Nanobody variants against a bacterial anti-sigma factor antagonist

The nanobody covered a mostly helical surface of a bacterial anti-sigma factor antagonist, where hydrophobic side chains lay among serines and a few charged groups, bordered by a loop with exposed backbone. All structures and outcomes described here were computed from predicted complexes and their interfaces, and none was measured.

Target sequence: MDIKVSISDKVARMSLGGRFDFSAHKEFRDTTEQLLLRDEVSELDVDLAAVNYVDSSALGMLLMLRDKARNARREIRLSRCSPPVRQVLDIANFGKLFRIE

Starting nanobody: EVQLVESGGGLVQPGGSLRLSCAASRFVFNFAFLYWVRQAPGKGLEWVSEISSFVGYTKYPDSVKGRFTISRDNAKNTLYLQMNSLRPEDTAVYYCAARGLYLSGGKPYLGSEYRGQGTLVTVSS

Numbering runs sequentially along each chain and follows no antibody scheme. Residues belong to the nanobody unless marked as the target's. Each trial was made on the running best, initially the starting nanobody, and compared with it.

1. A32→L, in CDR1, was predicted to weaken binding. The alanine had only grazed target S56, and with leucine the nanobody could not be placed reliably on the target. There may have been too little room for a larger side chain. The starting design remained the running best.

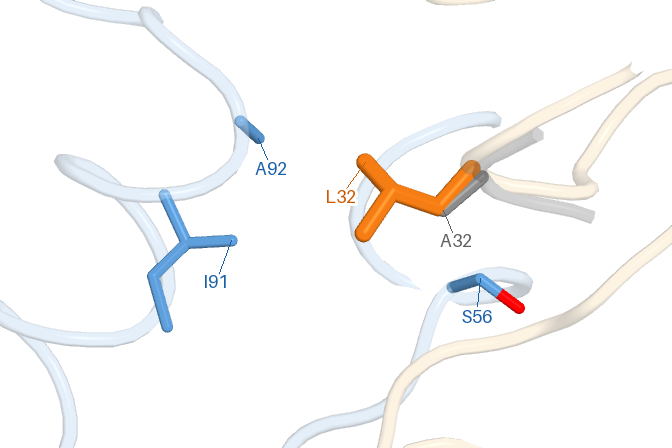
A32→L beside target S56, I91 and A92, with the old side chain in gray, the new one in orange and target residues in blue. Each close-up shows one of several predicted models, with close polar atoms joined by dashes; a bond that most other predictions lack is treated as absent in the text.

2. V55→L + L103→V, in CDR2 and CDR3, was expected to reduce affinity and was dropped. V55 had rested against target N93 and L97, while L103 had lain among target Y53, V54, P84 and V88, its backbone hydrogen-bonded to that of target V54. The variant had no dependable binding mode. Valine may have been too short for that hydrophobic patch, but the two mutations were not tested separately.

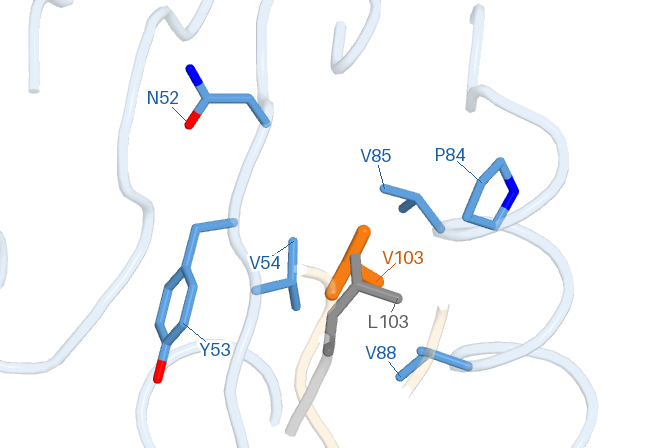
L103→V among target Y53, V54, P84, V85 and V88.

3. The CDR3 mutation L101→N was predicted to be harmful. Leucine had pressed against target V88 and I91 while its backbone hydrogen-bonded to target S56. Asparagine is similar in size but polar, and it yielded no trustworthy complex, suggesting that the hydrophobic contact mattered. L101 stayed.

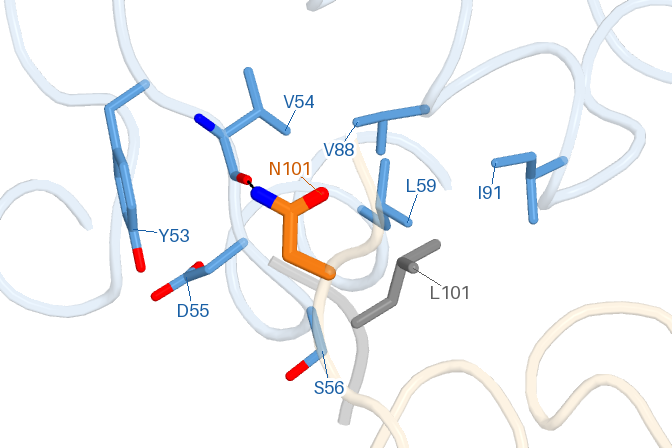
L101→N with target S56, L59, V88 and I91.

4. A32→P + V55→T + Y57→D, spanning CDR1 and CDR2, was predicted to weaken binding and was set aside. Proline restricted the backbone near target S56, threonine put a hydroxyl where valine had met target N93 and L97, and aspartate replaced a ring that had leaned on target K96. The resulting orientation was uncertain, and no single mutation could be blamed.

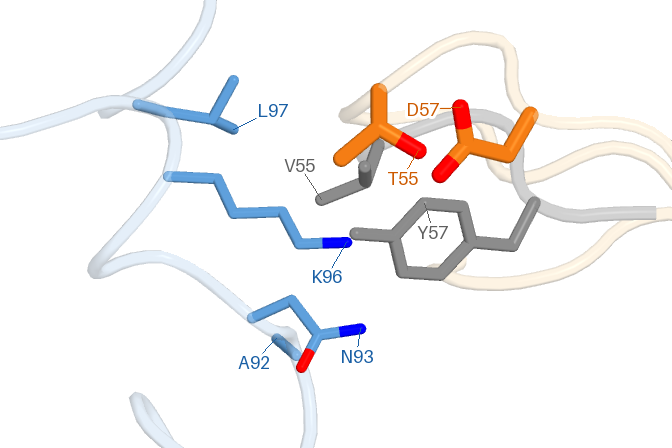
V55→T and Y57→D near target A92, N93, K96 and L97.

5. With K107→T, in CDR3, affinity was expected to fall, so the lysine was retained. It had made no persistent contact with the target, yet the threonine variant failed to settle into a convincing complex. The contacts did not explain this result.

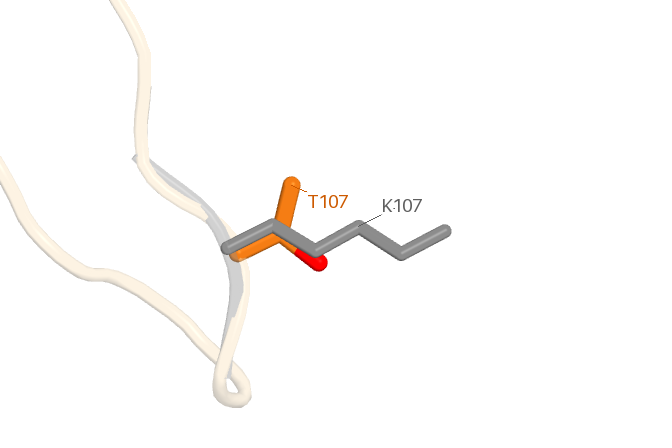
K107→T, with no target residue close enough to be drawn.

6. R26→H + F31→Y + L101→F was predicted to be harmful, leaving the starting design in place. In CDR1, R26 had no lasting target contact and F31 only brushed target S56, whereas L101 lay directly on target V88 and I91. No reliable arrangement emerged for the variant. A rigid ring may have fitted poorly in place of leucine, although the CDR1 mutations could also have contributed.

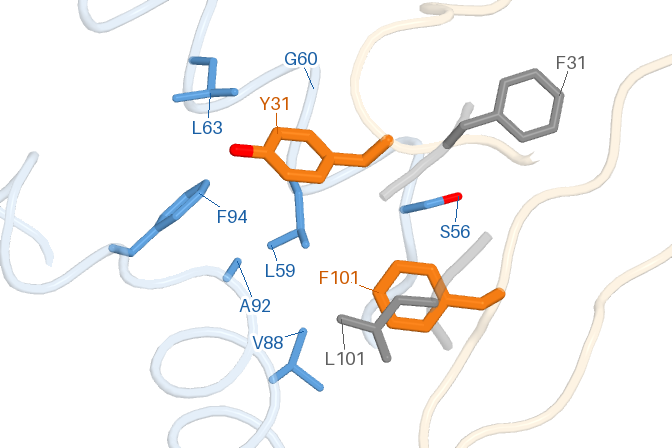
L101→F and F31→Y with target S56, L59, L63, V88, A92 and F94.

7. F29→Y, in CDR1, was predicted to strengthen binding greatly and gave a new running best. Phenylalanine had contacted target M64, and tyrosine reached both L63 and M64 of the target. Tyrosine keeps an aromatic face for such hydrophobic partners while adding a hydroxyl that tolerates water, which may have suited a partly exposed position. Still, the change in contacts was modest for so large an effect.

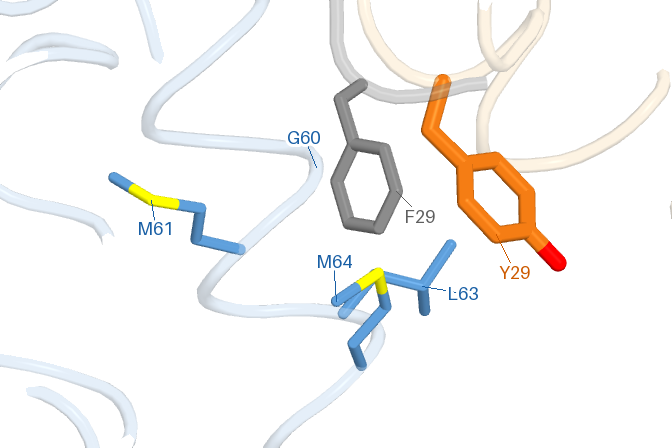
F29→Y beside target G60, M61, L63 and M64.

8. V28→G + S52→N was expected to enhance affinity, and both mutations were carried forward. Position 28, in CDR1, had no regular target partner before or after. In CDR2, S52 had also lacked one, but the longer asparagine hydrogen-bonded to the backbone of target A92. Elsewhere, Y102 gained contact with target Y53, while Y29 lost target L63 and Y57 lost a contact with target N93. The new hydrogen bond was a plausible cause of the gain, though glycine may also have let CDR1 adjust.

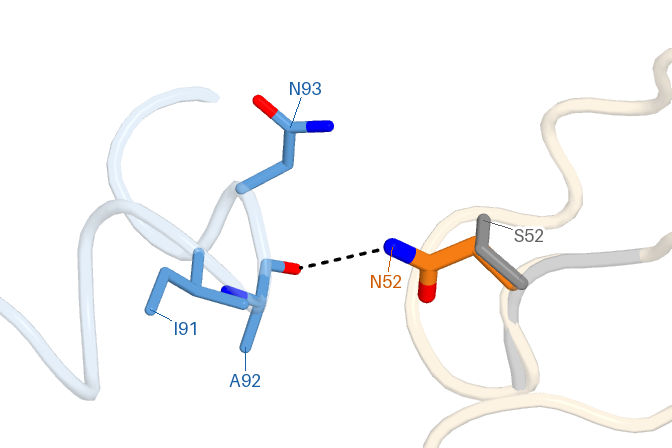
S52→N near target I91, A92 and N93.

9. On its own, Y57→D in CDR2 was predicted to be helpful, and it joined the running best. Where tyrosine had simply lain against target K96, aspartate formed a salt bridge with it and a hydrogen bond to target N93. A complementary charge apparently served this lysine better than a ring did. The same mutation had been part of the losing combination in trial 4, where its companions or the earlier background may have masked its value.

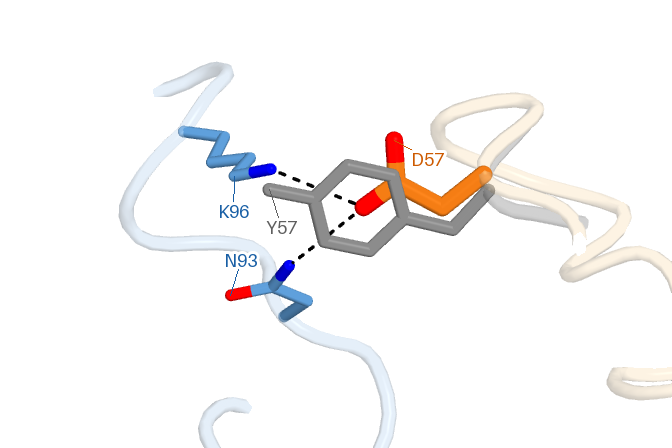
Y57→D with target N93 and K96.

10. L101→S was expected to reduce affinity sharply and was rejected. Serine is too small and polar to replace leucine's contact with target V88 and I91, and the nanobody no longer had a well-defined position. In principle its backbone could still have bonded to target S56, so the loss pointed to the missing hydrophobic side chain.

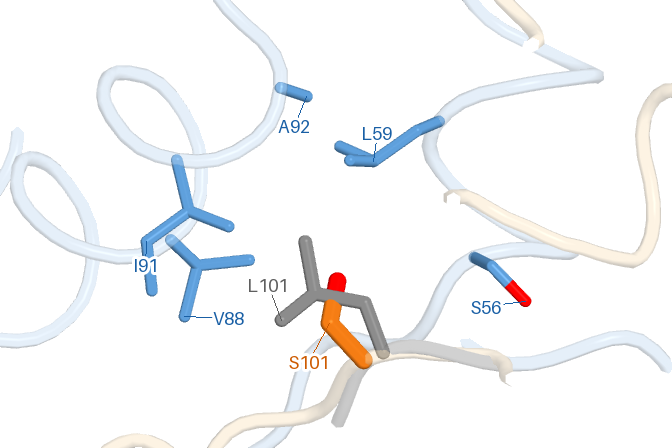
L101→S amid target S56, L59, V88, I91 and A92.

11. At the same position, L101→Q was predicted to weaken binding severely, and leucine was kept. Glutamine preserved the backbone hydrogen bonding to target S56, still touched target V88 and I91, and even added a hydrogen bond to the backbone of target V88. The likely trouble was that burying an amide among hydrophobic groups cost more than the extra bond repaid.

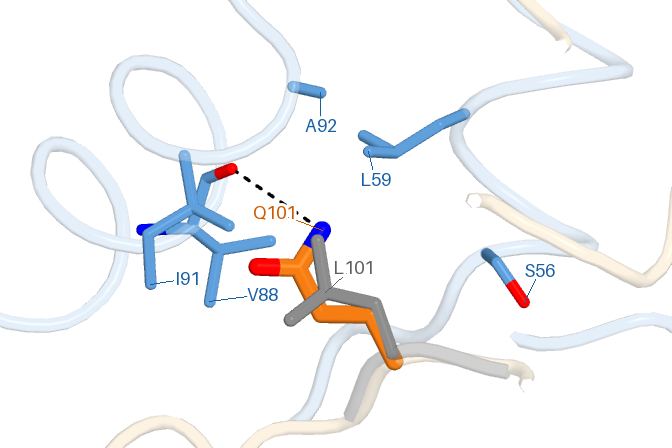
L101→Q beside target S56, L59, V88, I91 and A92.

12. F54→P, in CDR2, was predicted to be very harmful and was discarded. The phenylalanine had nestled among target S56, L59, A92 and F94, bridging helical stretches of the site. With proline there was no credible bound arrangement. Removing the ring probably left that hollow unfilled, and proline may also have distorted the loop.

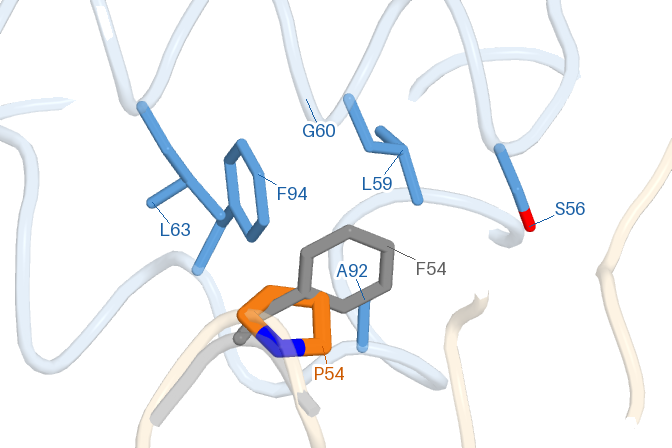
F54→P among target S56, L59, G60, L63, A92 and F94.

13. A large reduction in affinity was expected from L101→K, so the running best stood. Leucine's contacts with target S56, V88 and I91 gave way to a complex too uncertain to interpret. Lysine has a long hydrocarbon stem, but its charged tip was presumably as unwelcome here as the polar groups of asparagine, serine and glutamine.

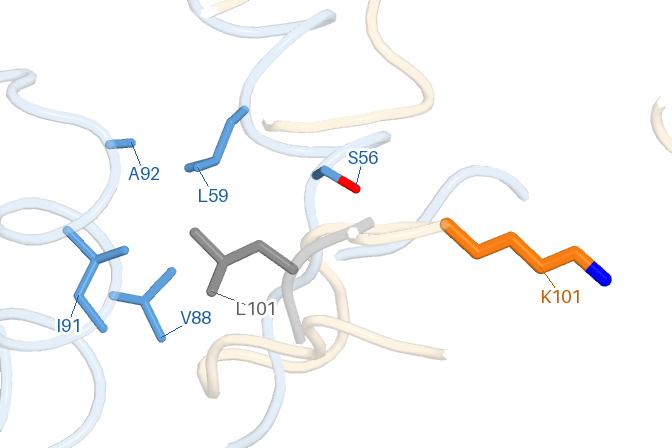
L101→K laid onto the earlier design's pose, with target S56, L59, V88, I91 and A92.

14. N30→D, in CDR1, was predicted to be harmless but brought no clear benefit, and it was not adopted. Both residues hydrogen-bonded through their backbone to target S56, and aspartate added a hydrogen bond to target S57. The backbone contact, open to either of these similarly shaped residues, may have been what mattered most.

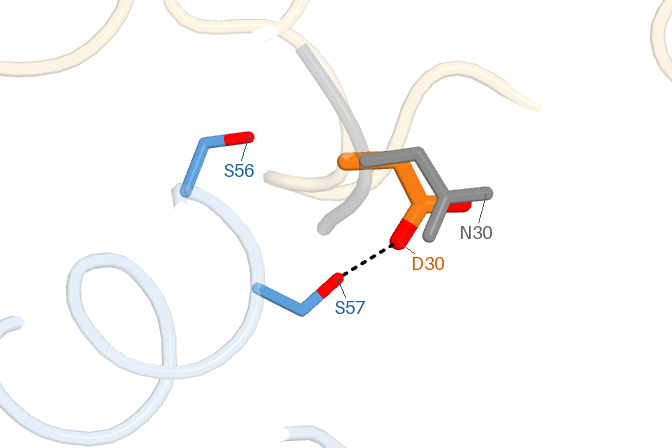
N30→D next to target S56 and S57.

15. Together, Y29→W + L103→I were predicted to weaken binding, and neither was kept. By this stage Y29 only skimmed target S57, whereas tryptophan lay against target G60 and M64. Isoleucine retained leucine's backbone bond to target V54 and its contacts with target P84 and V88, and added packing against target V54 and V85. These broader contacts did not account for the loss. The bulkier ring or isoleucine's branching near the backbone may have introduced strain, but the trial could not distinguish them.

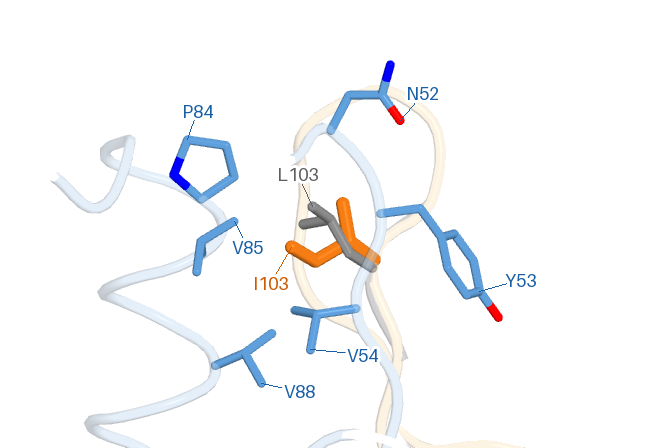
L103→I among target Y53, V54, P84, V85 and V88.

16. G100→Y + G106→A + P108→A, all in CDR3, was expected to enhance affinity and became the running best. Y100, like the glycine before it, only grazed target S56, and A106 brushed target Q87 as well as P84. Proline 108 had rested on target Q87 and I91; alanine instead met target Q87 and V88 and made a backbone hydrogen bond to that glutamine. Elsewhere, L103 regained contact with target Y53, and D57 lost its hydrogen bond to target N93. Replacing the glycines may have steadied the loop while removing proline freed a backbone amide, but the credit belonged to the set.

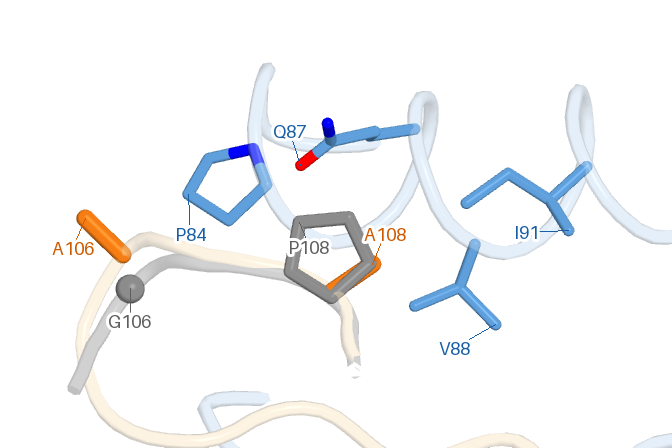
P108→A and G106→A near target P84, Q87, V88 and I91.

The best design overall came from trial 16 and was predicted to bind far more strongly than the start. It carried V28→G + F29→Y + S52→N + Y57→D + G100→Y + G106→A + P108→A.

Final nanobody: EVQLVESGGGLVQPGGSLRLSCAASRFGYNFAFLYWVRQAPGKGLEWVSEINSFVGDTKYPDSVKGRFTISRDNAKNTLYLQMNSLRPEDTAVYYCAARYLYLSGAKAYLGSEYRGQGTLVTVSS

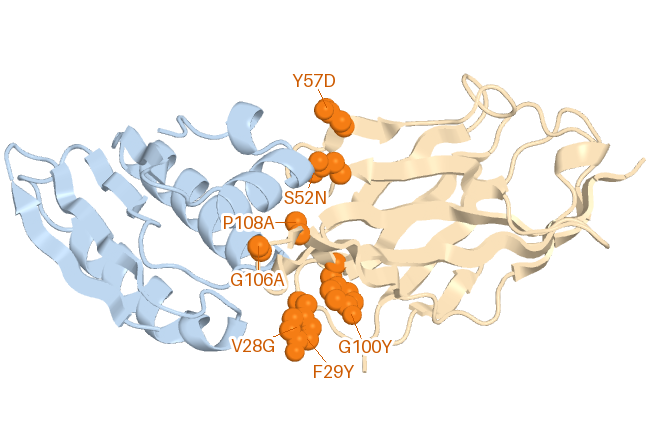
The whole final complex, with the target in pale blue, the nanobody in pale orange and side chains that differ from the start as orange spheres.

For this target, the predictions favored a hydrophobic center held in register by backbone hydrogen bonds. That meant an aromatic F54 against target L59, L63, A92 and F94, leucine at 101 over target V88 and I91, and leucine at 103 between target Y53, P84 and V88. The backbones of N30, L101 and L103 fastened the nanobody along the target stretch from V54 to S57, with F33, V55 and Y102 adding packing.

Around that center, they favored tyrosine over phenylalanine at 29, although it kept no firm contact in the final complex, and an acidic residue at 57 facing target K96. Asparagine at 52 and alanine at 108 supplied hydrogen bonds to target A92 and Q87, though each was tested only in combination. The clearest things to avoid were polar or charged side chains at 101 and proline at 54, followed by leucine at 32 and threonine at 107. Extra contacts alone did not ensure stronger predicted binding, least of all when they brought a polar group into the hydrophobic center.